# Mutating a minibinder against PSPTO_1630

The target is PSPTO_1630, a UPF0270 protein from Pseudomonas syringae pv. tomato.

Target sequence: MLIPYDQLEPDTLTRLIEDFVTREGTDNGDETPLQTRVLRVRHALTKGQAVIFFDLESQQCQLMLKHDVPKEFFD

Starting binder sequence: SRKARLQRRIKIARRRFRHAYFRRQRIQLNVLISRALIRWLRKKLAKDPGNRYIRRIIRAAKKAIPKSKVAAKEWRKVERRRERIWRRLLALQ

Computed backbone of the complex, before any changes:
Amino acid sequence: MLIPYDQLEPDTLTRLIEDFVTREGTDNGDETPLQTRVLRVRHALTKGQAVIFFDLESQQCQLMLKHDVPKEFFD
Amino acid sequence: SRKARLQRRIKIARRRFRHAYFRRQRIQLNVLISRALIRWLRKKLAKDPGNRYIRRIIRAAKKAIPKSKVAAKEWRKVERRRERIWRRLLALQ
Repeated sequence: MLIPYDQLEPDTLTRLIEDFVTREGTDNGDETPLQTRVLRVRHALTKGQAVIFFDLESQQCQLMLKHDVPKEFFD
Repeated sequence: SRKARLQRRIKIARRRFRHAYFRRQRIQLNVLISRALIRWLRKKLAKDPGNRYIRRIIRAAKKAIPKSKVAAKEWRKVERRRERIWRRLLALQ
């Protein structure tokens, strides 16, 4: 199930974005400043290039880039 | 060397602390997002009351919340313990 980003309180959305970029930066060694990475993800959400997904089986929510989501979830 | 061994222990302790910190944070976010999901889906269900898919998602999100709250409390305990160990090792530098 895709969750509209605007259904989250602003503080919750900010914390989710920060968690996503911090986790990604730790793994791939990205040197881009944190705030710039946060702004990029925020823009991607507004353009539908990133999504917030609730996985029924795992019962977990996660922020994902659109191209990483199985295509059937967009039909 | 003793100094080298201490530095290795500090690095390991920091990594263990950070793992617990991020795990607890992610679980707490899942609670907040699940609550927002339920509020939003209840509005959709009011307009489509026979939608079994929406009802199934609401049930799953509702089950996730108490489990996540318990898990977050347990990971907070782990996080505090690991932070104490890391800070004690830093004090030995």

The site combines the target's largely nonpolar amino terminus, a helical face bearing Arg15, Asp19 and Arg23, and strands carrying Phe54, Gln59, Gln60 and Cys61. The 93-residue binder meets it with two helices.

All structures and binding changes here are computed from modelled interfaces rather than measured. Each round mutates the best binder so far, called the reference. Residues belong to the binder unless identified as the target's.

## Round 1: tryptophan in place of Arg56

Tryptophan here is predicted to be neutral for binding, relative to the starting reference. Arg56, in the second helix, rests against target Leu56, whereas tryptophan finds no lasting partner, so that contact appears dispensable. The reference stays.

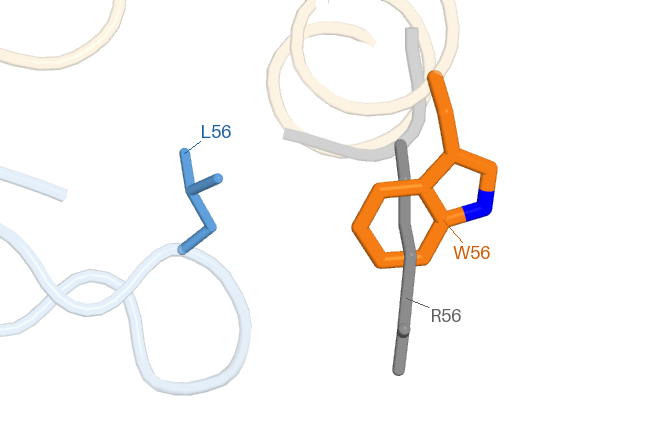
Tryptophan (orange) in place of Arg56 (gray), with target Leu56 (blue). These views use one predicted model apiece and draw its polar contacts as dashes; only those that persist from model to model count as bonds in the text.

## Round 2: arginine in place of Lys43, valine in place of Ile57

The model suggests that this pair leaves affinity slightly higher than before. In the first helix, Arg43 hydrogen-bonds to target Gln7, where lysine had no steady contact. In the second, Val57 keeps isoleucine's contacts with target Met1 and Phe54 and adds target Leu56. Either could contribute, and both are carried forward.

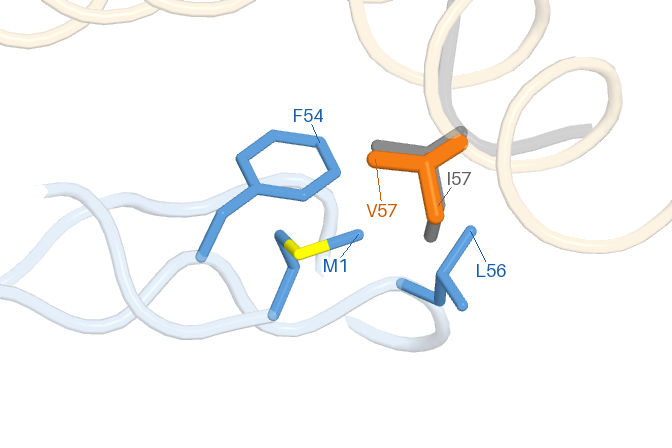
Valine in place of Ile57, with target Met1, Phe54 and Leu56.

## Round 3: lysine in place of Arg23, arginine in place of Gln25, glutamine in place of Ile27 and Lys63

The computed verdict on this variant is beneficial. In the first helix, position 23 stays unengaged, while Arg25 replaces glancing contacts with a salt bridge to target Glu18. Gln27 and the second helix's Gln63 hydrogen-bond to target Gln60 and Gln59 respectively, where their predecessors made little or no contact.

Amides both donate and accept hydrogen bonds, which plausibly suits this polar strand. No mutation can be credited alone, and all four enter the reference.

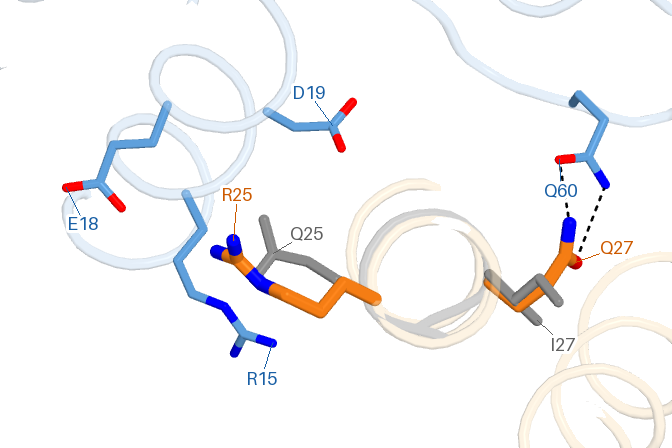
Arginine in place of Gln25 and glutamine in place of Ile27, with target Arg15, Glu18, Asp19 and Gln60.

## Round 4: aspartate in place of Arg26, serine in place of Asn30

This first-helix substitution is neutral with respect to predicted affinity. Arg26 pairs with target Asp19 but lies near the like-charged target Arg23, with which aspartate forms a salt bridge. The short serine loses asparagine's hydrogen bonds to the target backbone at Gln59 and Cys61. A gain and a loss may cancel; the pair is not kept.

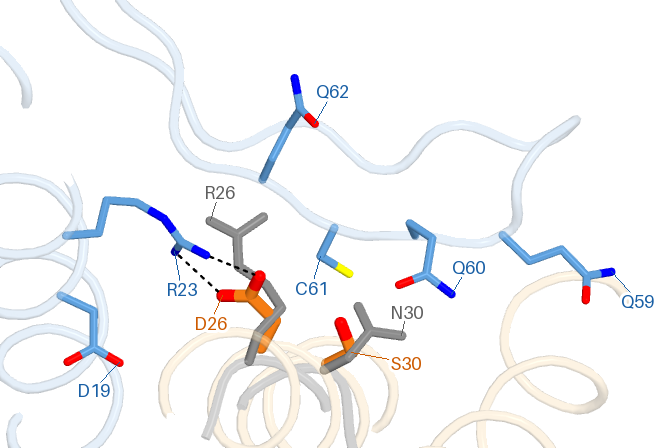
Aspartate in place of Arg26 and serine in place of Asn30, with target Asp19, Arg23, Gln59 and Cys61.

## Round 5: isoleucine in place of Gln27 and Ala60, glutamate in place of Tyr53, lysine in place of Gln63

If the binder takes on these mutations, its engagement is expected to be impaired. Positions 27 and 63 lose their hydrogen bonds, and position 53 leaves target Met1. Ile60 keeps alanine's contact with target Phe54 and adds target Gln59, apparently without compensating. None is retained.

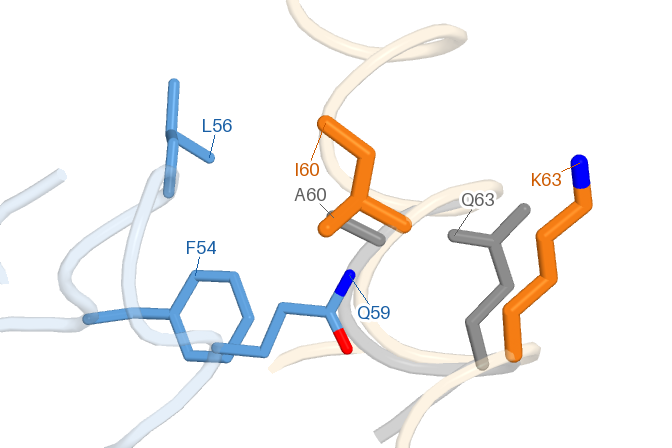
Isoleucine in place of Ala60 and lysine in place of Gln63, with target Phe54, Leu56 and Gln59.

## Round 6: arginine in place of Lys11, glutamine in place of Asn30, isoleucine in place of Ala60, lysine in place of Gln63

With these mutations, modelled binding is flat against the reference, which stands. Position 11 remains unengaged. Gln30 keeps the backbone bond to target Cys61, but positions 30 and 63 lose their bonds to target Gln59. Ile60 spreads onto target Leu56 and Gln59, perhaps offsetting this.

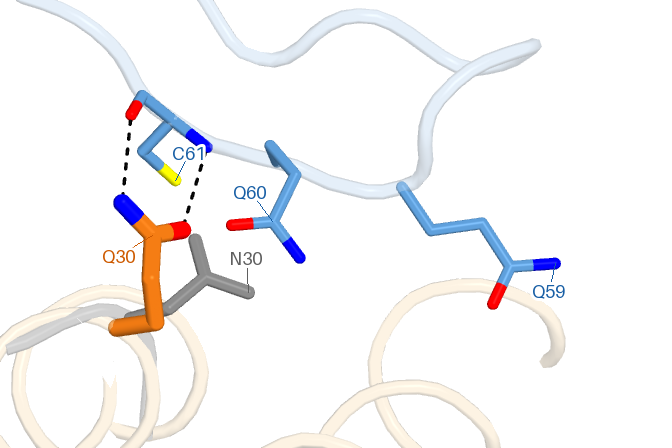
Glutamine in place of Asn30, with target Gln59, Gln60 and Cys61.

## Round 7: lysine in place of Gln63, alanine in place of Lys67

This second-helix pair is predicted to be neutral for binding and is set aside. Both positions give up hydrogen bonds to target Gln59. Such bonds may be worth little when water can replace them.

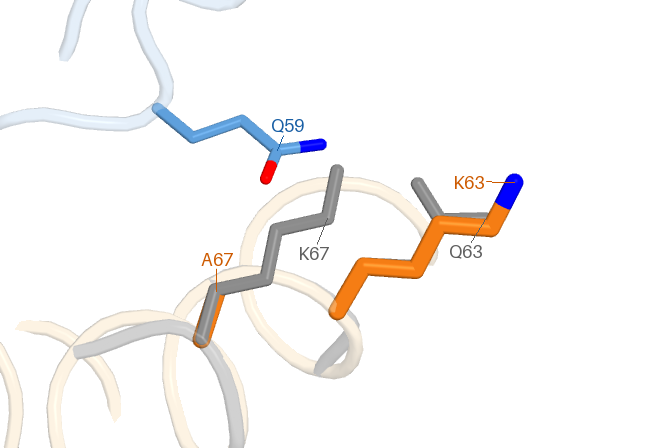
Lysine in place of Gln63 and alanine in place of Lys67, with target Gln59.

## Round 8: tyrosine in place of Arg43

The model suggests that tyrosine leaves affinity where it was. The hydrogen bond to target Gln7 disappears, while Arg14 gains a salt bridge to target Asp27. The lost bond may be minor or compensated. Arg43 stays.

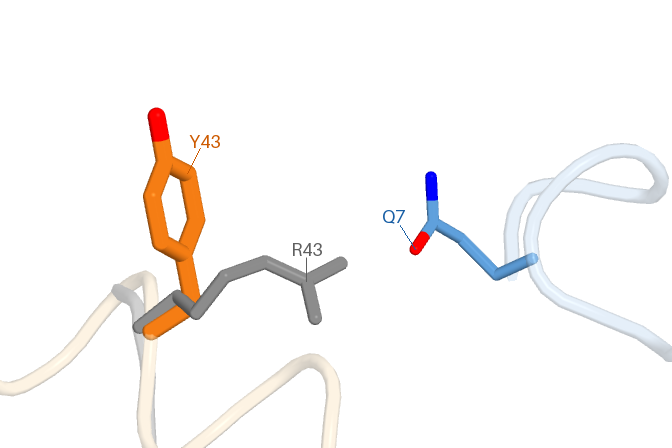
Tyrosine in place of Arg43, with target Gln7.

## Round 9: isoleucine in place of Gln27, Val57 and Ala60, tyrosine in place of Arg56

For this variant the computed verdict is detrimental. Ile27 cannot hydrogen-bond to target Gln60, Tyr56 only grazes target Leu56, and Ile57 loses target Phe54, although Ile60 broadens its contacts. As in round 5, isoleucines at 27 and 60 accompany a decline, but neither is isolated. The reference holds.

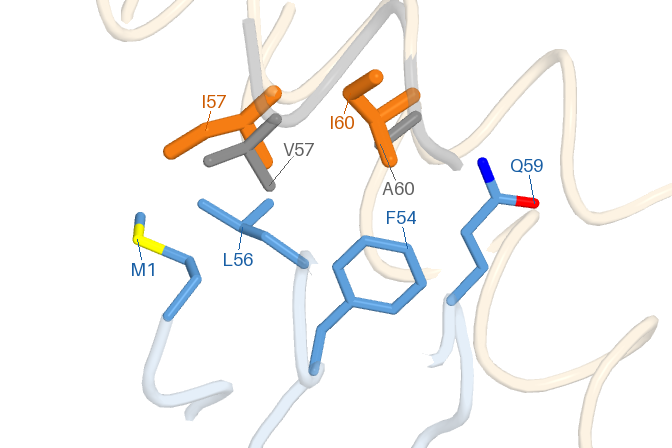
Isoleucine in place of Val57 and Ala60, with target Met1, Phe54, Leu56 and Gln59.

## Round 10: alanine in place of Ser68

The alanine substitution is neutral for predicted affinity and is not adopted. Ser68, in the second helix, only brushes target Gln60, and alanine makes no steady contact. Gln27 also loses its bond to that residue while Asn30 gains one, suggesting that this polar network can rearrange.

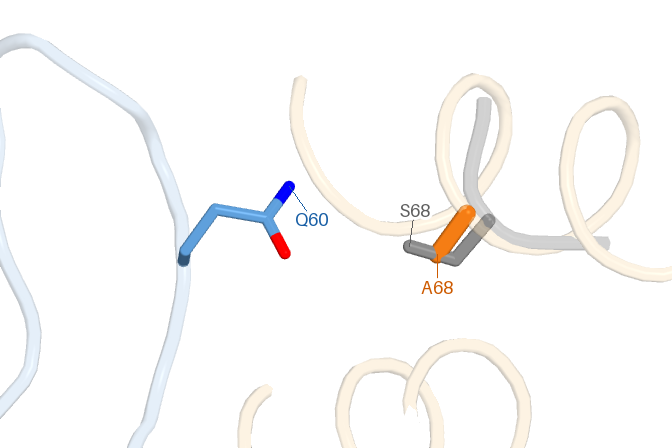
Alanine in place of Ser68, with target Gln60.

## Round 11: tyrosine in place of Arg26, asparagine in place of Ala60, isoleucine in place of Ala61, leucine in place of Gln63

If the binder adopts this set, its predicted engagement is impaired. Tyr26 trades the salt bridge for hydrogen bonds to target Gln60 and Cys61, while Gln27 and Asn30 lose theirs to those residues, possibly through competition. Ile61 still touches target Phe54, but polar Asn60 does not, and Leu63 cannot bond to target Gln59. The set is discarded.

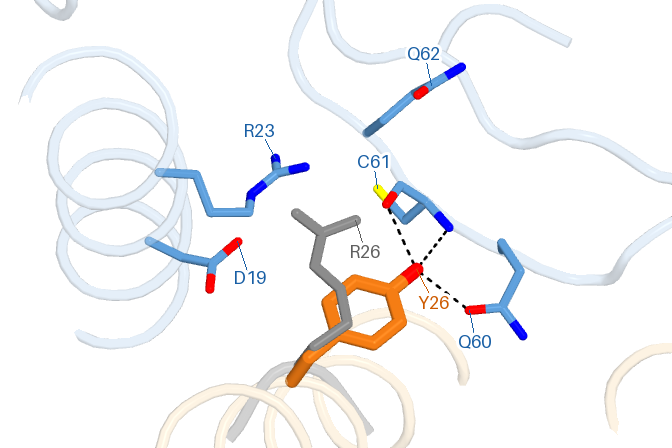
Tyrosine in place of Arg26, with target Asp19, Arg23, Gln60 and Cys61.

## Round 12: leucine in place of Ser34, lysine in place of Ala46 and Gln63, isoleucine in place of Val57

These mutations leave modelled binding level with the reference, which remains. In the first helix, Leu34 settles against target Phe54 and Cys61, which serine only skims, and position 46 stays unengaged. Ile57 keeps valine's partners. Lys63 loses the bond to target Gln59 and Ala61 leaves target Phe54, so contacts seem merely redistributed.

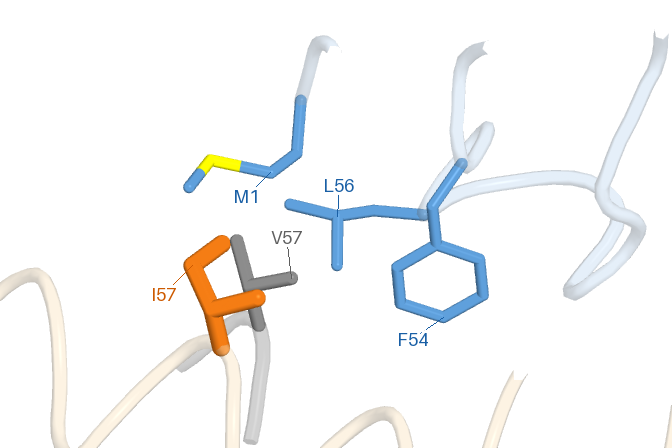
Isoleucine in place of Val57, with target Met1, Phe54 and Leu56.

## Round 13: glutamine in place of Asn30, histidine in place of Trp40, isoleucine in place of Ala60 and Lys67

This combination is predicted to be detrimental to binding and is dropped. Trp40, in the first helix, covers target Met1, Pro4 and Gln7. The smaller histidine bonds to that glutamine but loses the methionine, and Ile67 forfeits the bond to target Gln59. Gln30 and Ile60 behave as in neutral round 6, so suspicion falls mainly on position 40.

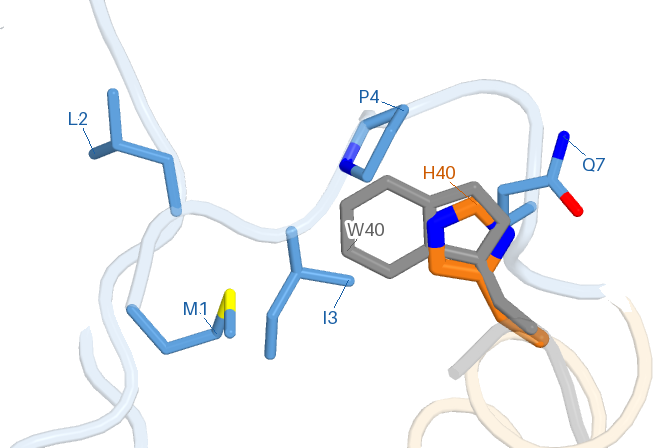
Histidine in place of Trp40, with target Met1, Pro4 and Gln7.

## Round 14: alanine in place of Leu32, tyrosine in place of Trp40, isoleucine in place of Val57, lysine in place of Gln63

The model suggests that these mutations leave affinity lower than before. Tyr40 also misses target Met1, and Ala32, in the same helix, scarcely reaches leucine's partner, target Thr12. Ile57 loses target Leu56 and Lys63 the bond to target Gln59, but both mutations are tolerated in round 12. Reduced first-helix packing is thus the likelier cause. The reference is unchanged.

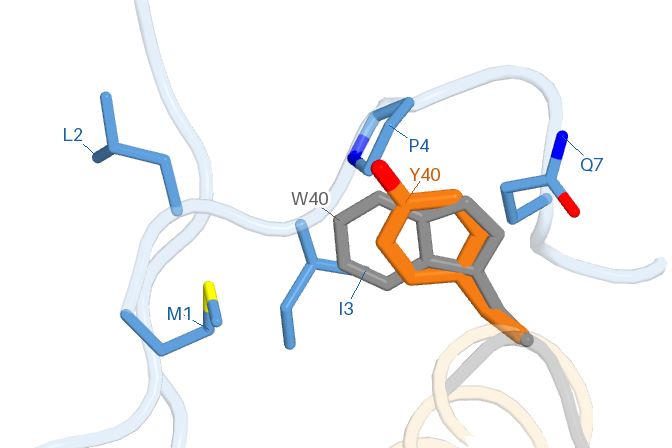
Tyrosine in place of Trp40, with target Met1, Pro4 and Gln7.

## Round 15: leucine in place of Tyr53

The leucine variant receives a computed verdict of inconsequential. This second-helix position loses contact with target Met1, perhaps harmlessly because Trp40, Leu41 and Val57 still cover it. Tyr53 stays.

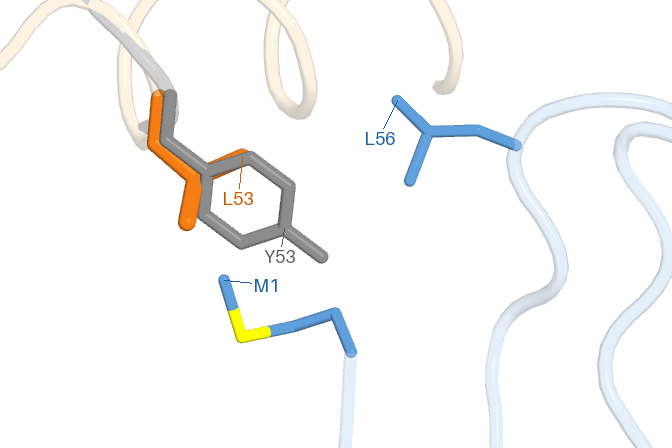
Leucine in place of Tyr53, with target Met1 and Leu56.

## Round 16: threonine in place of Gln63

The threonine substitution is neutral with respect to modelled affinity and is not kept. The shorter side chain leans on target Gln59 instead of hydrogen-bonding to it. As in round 7, that bond appears dispensable.

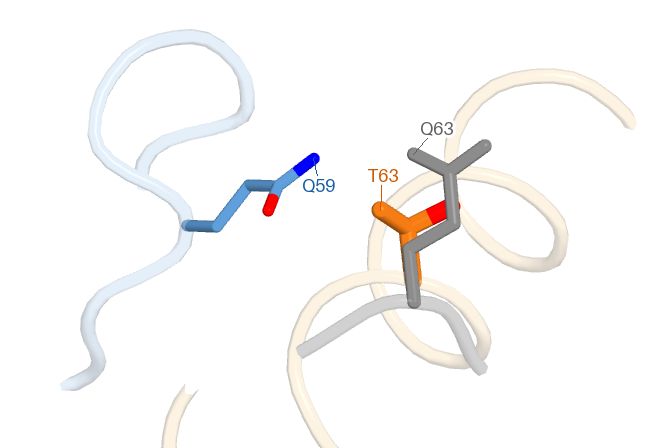
Threonine in place of Gln63, with target Gln59.

## Round 17: aspartate in place of Arg26

If the binder takes on this aspartate alone, its engagement is expected to be slightly enhanced. Position 26 gives up target Asp19 to pair with target Arg23, plausibly turning repulsion into attraction. Nearby, Phe22 gains contact with both residues, and Arg18 bonds to the backbone of target Thr22.

Asp26 enters the reference. Round 4 differs only by its serine at 30, which implies that losing Asn30 cancels this small benefit.

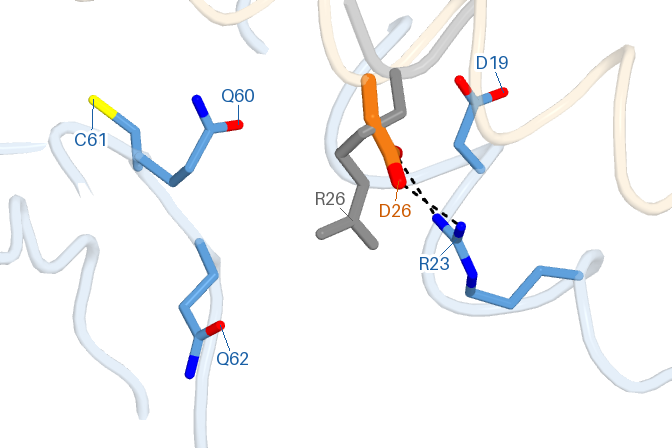
Aspartate in place of Arg26, with target Asp19 and Arg23.

## Round 18: isoleucine in place of Leu29, threonine in place of Lys67

With this pair, predicted binding is flat against the reference. In the first helix, Ile29 lies against target Arg15 and Leu16, just as the equally sized leucine does. Thr67 loses only what is now a marginal contact with target Gln59. Neither is kept.

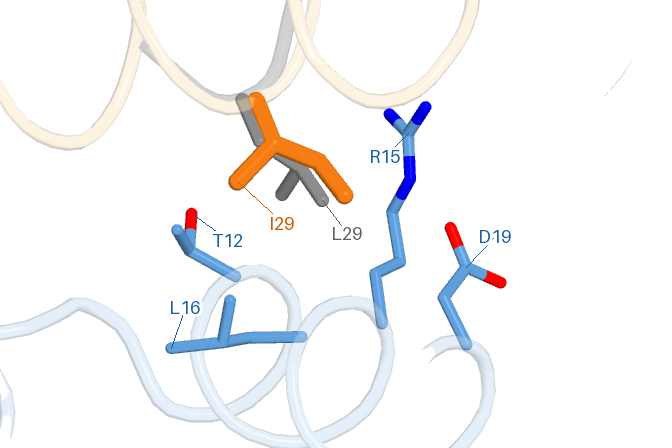
Isoleucine in place of Leu29, with target Arg15 and Leu16.

## The resulting design

The best design is that of round 17, carrying Lys23, Arg25, Asp26, Gln27, Arg43, Val57 and Gln63. It ranks far above the start in predicted binding, and its interface is modelled with confidence.

Final binder sequence: SRKARLQRRIKIARRRFRHAYFKRRDQQLNVLISRALIRWLRRKLAKDPGNRYIRRVIRAAKQAIPKSKVAAKEWRKVERRRERIWRRLLALQ

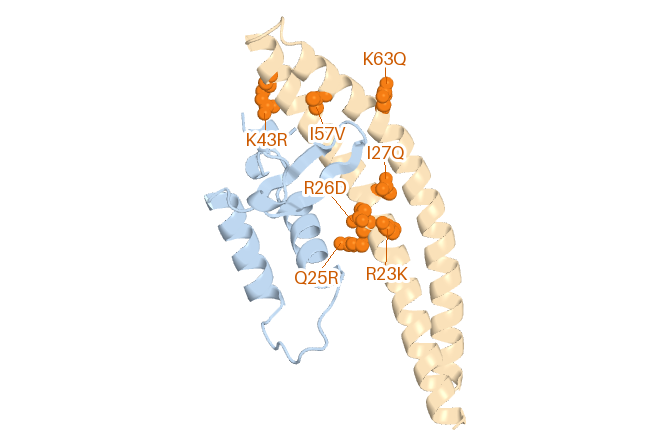
The final complex, with the target pale blue, the binder pale orange and side chains that differ from the start as orange spheres.

## What this target wants from a binder

The predictions favor a nonpolar core over the target's amino terminus and Phe54: a broad tryptophan at 40, valine or isoleucine at 57, and small residues at 60 and 61. Ile33 and Leu37 also pack here, although neither is varied.

Against the target's helix, they favor aspartate at 26, facing target Arg23, and accept leucine or isoleucine at 29. Arg25 finds an acidic partner, target Asp19 in the final model. Along the target's strand, amides at 27 and 30 appear suitable, while individual contacts from 43, 53, 56, 63 and 67 can be lost at little predicted cost.

The changes to avoid are smaller rings at 40, isoleucine at 27 and, less consistently, larger residues at 60. Each of these warnings is inferred from variants carrying several mutations.